The target is profilin: MSWQAYTDNLLATNKVDRAVIYSRAGDAAWATSGGMALQPNEIAEIAQGFDNAAGLQSNGLHIQGQKFMLLRADDRSIYGRHDAEGVVCVRTKQTIIIAHYPPTVQAGEATKIVEQLADYLIGVQY

The starting binder is a nanobody, numbered sequentially along its chain: DVQLVESGGGLVQPGGSLRLSCAASGFTYRPPAMGWFRQAPGKEREFIGAIITFSGIEYYAVSEKGRFTISRDNSKNTLYLQMNSLRPEDTAVYYCAAALFLGDVESRGLYDYWGQGTLVTVSS

In silico complex, binder last:
Amino acid sequence: MSWQAYTDNLLATNKVDRAVIYSRAGDAAWATSGGMALQPNEIAEIAQGFDNAAGLQSNGLHIQGQKFMLLRADDRSIYGRHDAEGVVCVRTKQTIIIAHYPPTVQAGEATKIVEQLADYLIGVQY
Amino acid sequence: DVQLVESGGGLVQPGGSLRLSCAASGFTYRPPAMGWFRQAPGKEREFIGAIITFSGIEYYAVSEKGRFTISRDNSKNTLYLQMNSLRPEDTAVYYCAAALFLGDVESRGLYDYWGQGTLVTVSS
Repeated sequence: MSWQAYTDNLLATNKVDRAVIYSRAGDAAWATSGGMALQPNEIAEIAQGFDNAAGLQSNGLHIQGQKFMLLRADDRSIYGRHDAEGVVCVRTKQTIIIAHYPPTVQAGEATKIVEQLADYLIGVQY
Repeated sequence: DVQLVESGGGLVQPGGSLRLSCAASGFTYRPPAMGWFRQAPGKEREFIGAIITFSGIEYYAVSEKGRFTISRDNSKNTLYLQMNSLRPEDTAVYYCAAALFLGDVESRGLYDYWGQGTLVTVSS
């Protein structure tokens, strides 16, 4: 298994330009592509937000220092937006997938491909 | 039981075309990568190309760029290899392969399941 192959394949779709896969607890990055690296407080805030969105609702979420307005948060998916760019966070059984899309990509295209990877991982018990 | 069954091999003249098929069955979930390899007499098994099933992205060996095309029929769970402008050096047994996890798609070691192979002979 190569987690790097999964983040690299996300970027190869041209629907996201940065991606990272964390352990479900958010305590270890298993792979990153495009220079996606979160500060410990940024990943912790996202990881907690799947179970309790109050902090994200109040403060937004933060990716590499940039604030994104919360658009959606539930037990599986957290979406954020800043101007025309955004982030898609999806939690699987064992991982959190986080990806950023640039202003040239429609949000629905980015969310679709990240959710498709998440569906696959859930299906094989990850 | 997982099975990969290749078909469509045979004798073809130089310059001709063939389409190989690989019927996949027995997987609980679609493998994330499926690929084609070939093995000519006296040579090691060689990567031709692969497709990533959840994204549709295709990878090809540099040597085969432009002549061979991989495709899938989702409704039939079948992988195809369209081969054009065939040459005598394309004579080989062609194998379908599937991986349970992503990794280096060009590496034979990535692939957990292999078909029996189908012989393609390119000769006058």

All structures and effects here come from computing and comparing predicted complexes, not from measurement.

The first step, S55→R in the binder's CDR2, is predicted to be severely damaging. Serine only grazes target N9, T13 and I113, and with arginine the nanobody can no longer be placed reliably. The long, charged side chain probably has too little room against these helices. Serine stays.

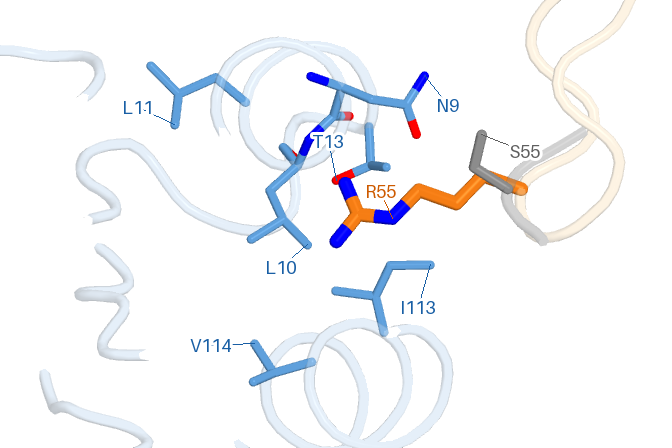
S55→R overlaid on the earlier pose, with the old side chain gray, the new one orange and target residues, including N9, T13 and I113, blue. These views use one predicted model apiece and draw its polar contacts as dashes; the text counts only contacts that most of the models share.

Also in CDR2, I52→T is predicted to be very damaging. Isoleucine rests against target N9, whereas the threonine variant has no dependable binding mode. Both side chains are β-branched, so the loss may reflect threonine's shorter reach or greater polarity.

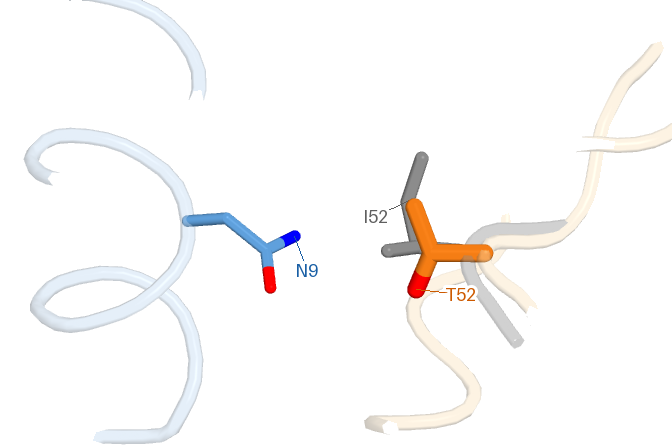
I52→T overlaid on the earlier pose, beside target N9.

In CDR3, F101→M is predicted to be tolerated. Phenylalanine lies against target M1 and Y126, and methionine keeps only the M1 contact. The aromatic ring and its contact with Y126 thus seem dispensable. With no gain, the starting sequence remains the best design so far.

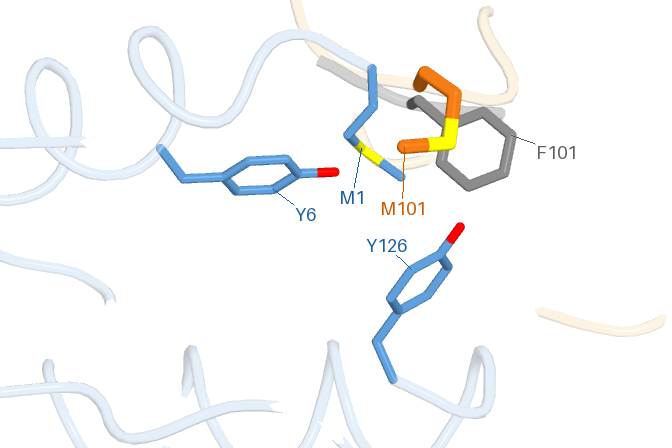
F101→M with target M1, Y6 and Y126.

The substitution I52→N comes out as strongly damaging. Asparagine could in principle hydrogen-bond to target N9, where isoleucine packs, but no convincing complex emerges. As the two are similar in size, nonpolar character or shape probably matters here.

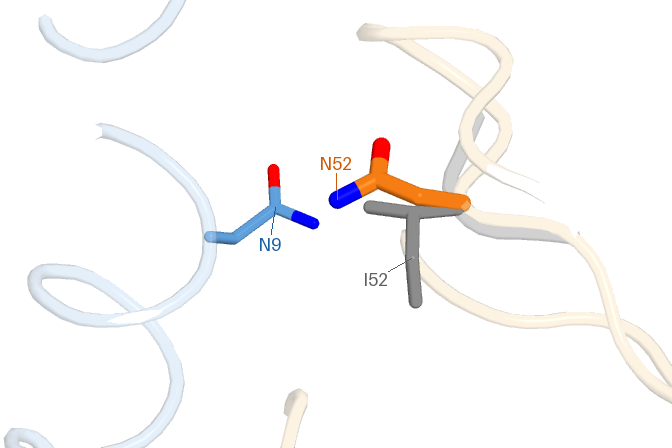
I52→N superimposed on the earlier pose, next to target N9.

F54→Y in CDR2 is predicted to be highly damaging to the starting design. Phenylalanine makes a hydrophobic contact with target L117, while the tyrosine variant's placement is uncertain. The added hydroxyl may be hard to accommodate in this particular sequence, although the contacts do not show why.

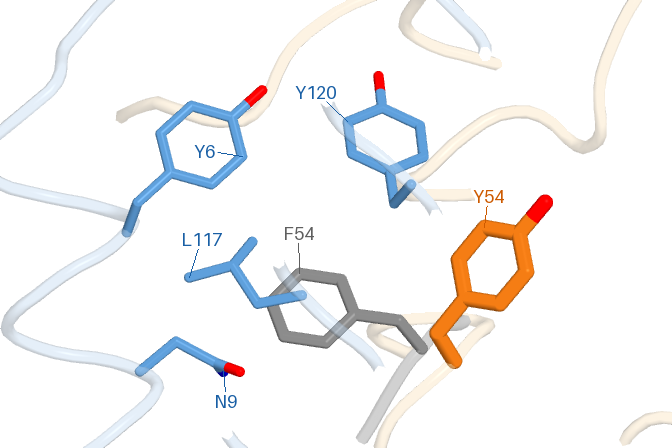
F54→Y overlaid on the earlier pose, among target Y6, N9, L117 and Y120.

The next step, I57→L in CDR2, is predicted to be advantageous. Both isomers pack against target A12 and T13, so the contacts alone do not explain the gain. Leucine branches one carbon farther from the backbone and may fit the helix surface more comfortably. This variant becomes the best design so far.

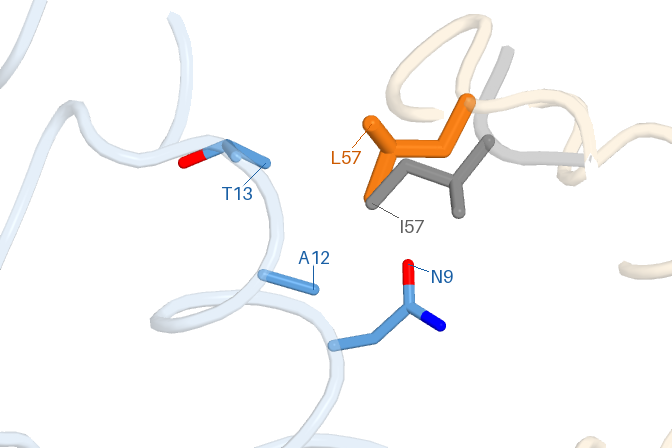
I57→L with target N9, A12 and T13.

With L57 in place, S55→R is predicted to be severely damaging again. Serine's light touch on target N9, T13 and I113 gives way to a complex with no trustworthy geometry. The nearby leucine apparently does nothing to make room for arginine.

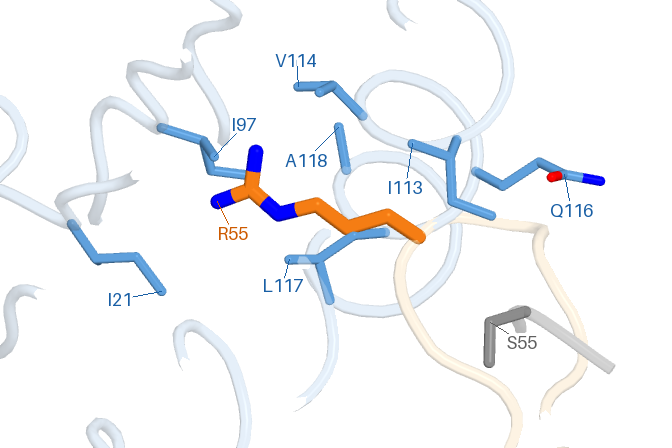
S55→R superimposed on the earlier pose, near target I113, V114, Q116 and L117.

G103→T in CDR3 is predicted to be damaging. Either residue only brushes target S2 and A5, leaving the cause unclear from the contacts. Glycine can adopt backbone angles that β-branched threonine resists, so the substitution may strain the loop. Glycine is retained.

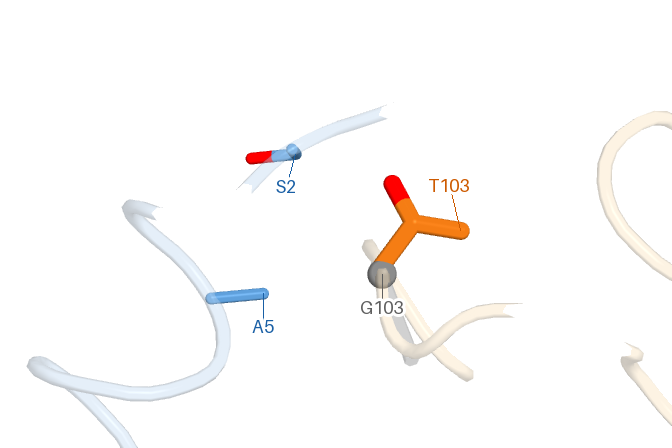
G103→T beside target S2 and A5.

For F54→G, the predicted effect is very damaging. In the best design so far, the ring sits against target Y6 and L117, and without it the nanobody finds no well-defined position. Removing the side chain probably leaves a hydrophobic gap and may also loosen CDR2.

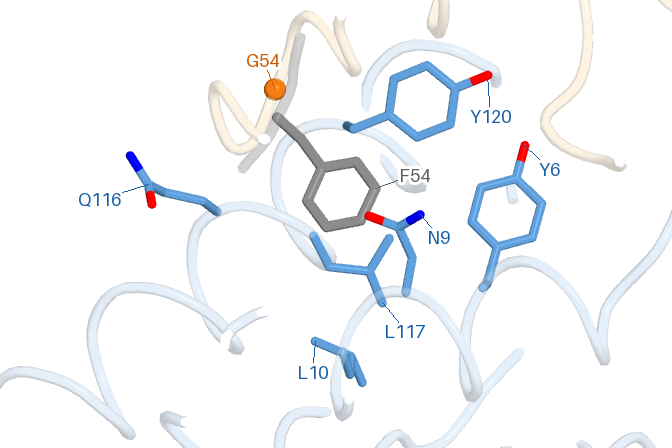
F54→G overlaid on the earlier pose, with target residues including Y6, L117 and Y120.

In CDR1, Y29→H is predicted to be tolerated. Histidine preserves tyrosine's packing against target G123 and V124 and its hydrogen bond to the G123 backbone. It loses a hydrogen bond to target Q125, which therefore seems to contribute little. Lacking an advantage, histidine is not carried forward.

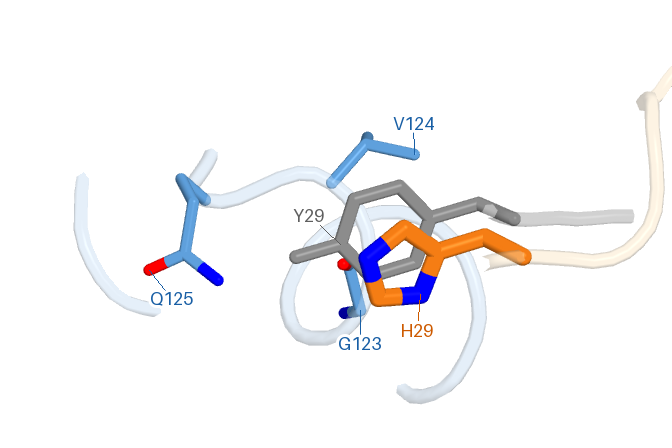
Y29→H with target G123, V124 and Q125.

Back in CDR3, F101→D comes out as advantageous. Aspartate keeps phenylalanine's contact with target M1 and adds hydrogen bonds to the backbone of target S2 and the side chains of S2 and Y6. Elsewhere, binder F54 gains packing against target N9. A carboxylate is a good hydrogen-bond acceptor, which likely explains why it suits these donors better than phenylalanine or methionine does. D101 joins L57 in the best design so far.

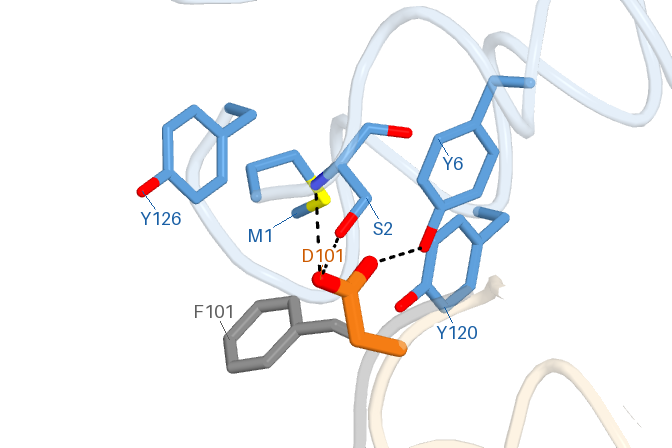
F101→D with target M1, S2, Y6, Y120 and Y126.

Y29→F is predicted to be neutral. At this stage tyrosine simply leans on target G123 and V124, and phenylalanine does the same. The hydroxyl appears unnecessary, but removing it gains nothing, so Y29 stays.

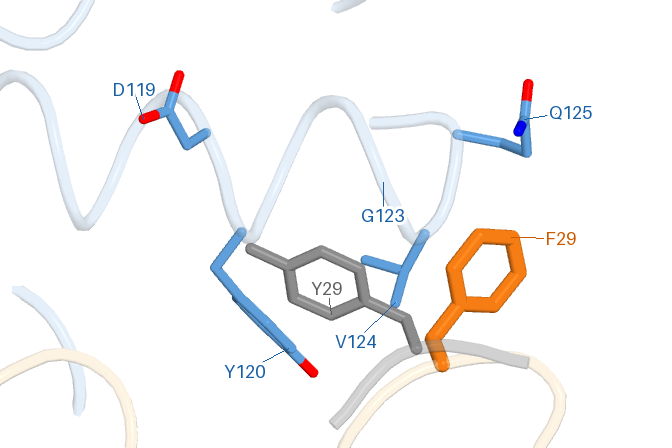
Y29→F near target G123, V124 and Q125.

The substitution S55→N is predicted to be advantageous. Serine by now hydrogen-bonds to target N9, and asparagine does too. The differences lie elsewhere: binder F54 gains packing against target Y6 and Y120, and binder Y29 reaches target Q125. In exchange, F54 loses its packing against target N9 and its backbone hydrogen bond to target Q116, while binder Y59 loses a hydrogen bond to N9. The slightly longer side chain may let the interface settle into a better arrangement. The best design so far now carries N55, L57 and D101.

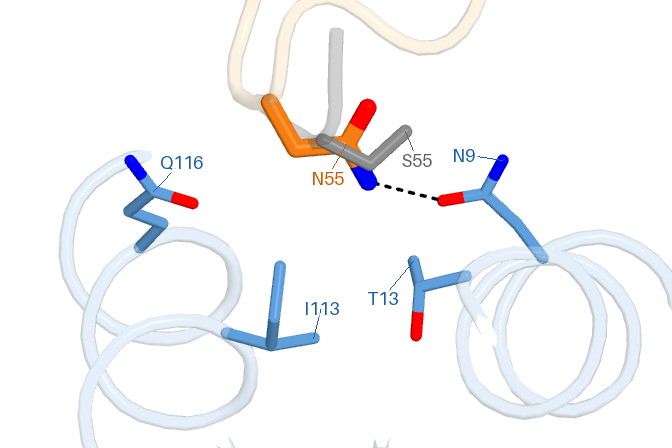
S55→N with target N9, T13, I113 and Q116.

At the neighboring position, F54→M is predicted to be strongly damaging. Phenylalanine nestles among target Y6, L117 and Y120, but the methionine variant yields no reliable complex. Hydrophobicity alone seems insufficient, perhaps because a flexible chain cannot replace a flat, rigid ring against the target's tyrosines.

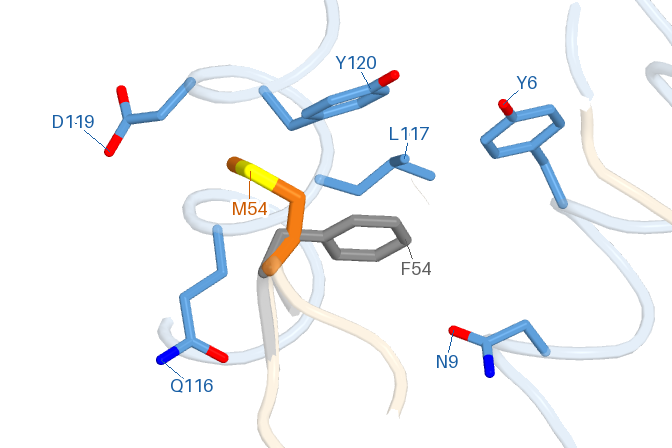
F54→M overlaid on the earlier pose, with target residues including Y6, L117 and Y120.

I52→H comes out as highly damaging. Histidine replaces isoleucine's packing against target N9 with a hydrogen bond. Binder D101 gains packing against target Y6 but loses its bond to the target S2 side chain. The backbone of binder L100 gains a hydrogen bond to target Y120, and binder Y29 parts from target Q125. As with threonine and asparagine, a polar group seems a poor substitute for isoleucine's nonpolar fit, even when it finds a partner.

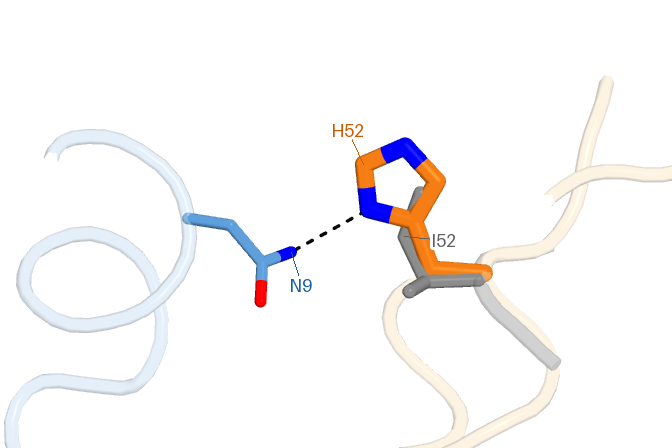
I52→H beside target N9.

Y29→R is predicted to be tolerated. Arginine keeps tyrosine's contact with target V124 and adds a hydrogen bond to that residue's backbone, while giving up target Q125. Binder R30 also begins to pack against target Y120 and bonds to it through its own backbone. These changes bring no net benefit, suggesting a permissive edge of the interface, and tyrosine is kept.

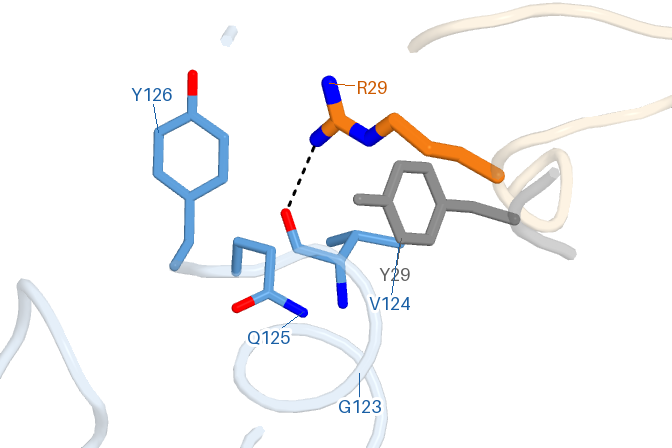
Y29→R with target G123, V124, Q125 and Y126.

Made alongside N55, L57 and D101, F54→Y is predicted to be tolerated. Tyrosine retains the ring's packing against target Y6, L117 and Y120 and adds a hydrogen bond to target N9. Hydrogen bonds also form from the binder R30 backbone to Y120 and from binder Y59 to N9. The same substitution is highly damaging in the starting design, so the intervening changes may together allow the hydroxyl to fit, though none can be singled out. Since there is no gain, F54 stays.

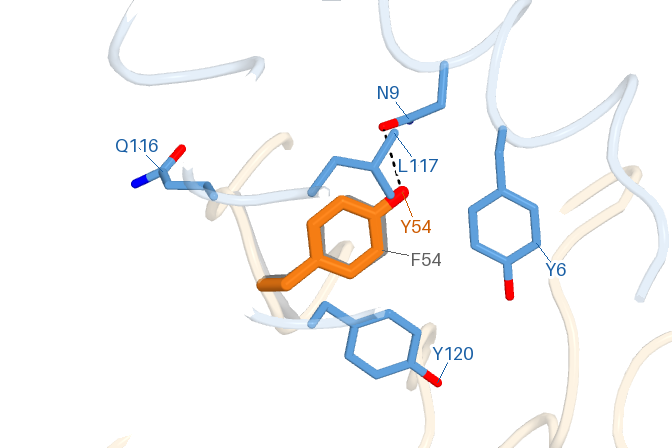
F54→Y with target Y6, N9, Q116, L117 and Y120.

The best design overall combines I57→L, F101→D and S55→N. It has a confidently modelled interface and is predicted to be far better than the starting design.

Its sequence is: DVQLVESGGGLVQPGGSLRLSCAASGFTYRPPAMGWFRQAPGKEREFIGAIITFNGLEYYAVSEKGRFTISRDNSKNTLYLQMNSLRPEDTAVYYCAAALDLGDVESRGLYDYWGQGTLVTVSS

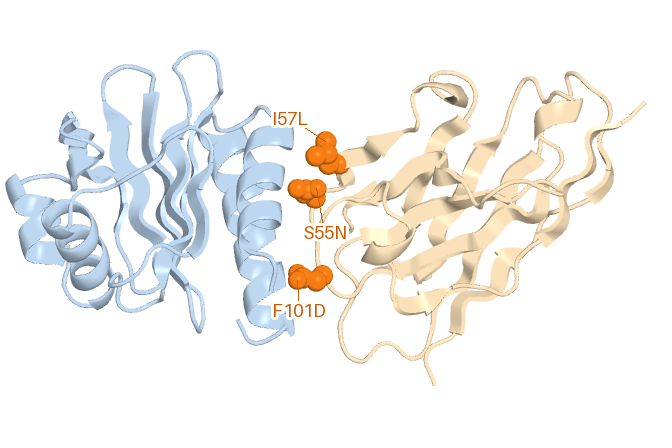
The whole final complex, with profilin pale blue, the nanobody pale orange and the side chains that differ from the start as orange spheres.

Against this face of profilin, the predictions favor a binder that combines close packing with a few well-placed polar groups. In CDR2, they call for an aromatic ring at 54 against target Y6, L117 and Y120, with phenylalanine the safer choice and tyrosine dependent on context. They also favor isoleucine at 52 against target N9, asparagine at 55 to hydrogen-bond to the same residue, and leucine at 57 against target A12.

In CDR3, the preferred residue at 101 is aspartate, which accepts hydrogen bonds from target S2 and Y6. Binder L102 lies against target A5, Y6 and N9, and binder P32 in CDR1 against target Y120, but neither is varied, so their requirements are untested. Binder position 29 is forgiving, accepting tyrosine, histidine, phenylalanine or arginine near target V124. The predictions advise against polar replacements at 52, loss of the ring at 54, arginine at 55 and threonine in place of glycine at 103.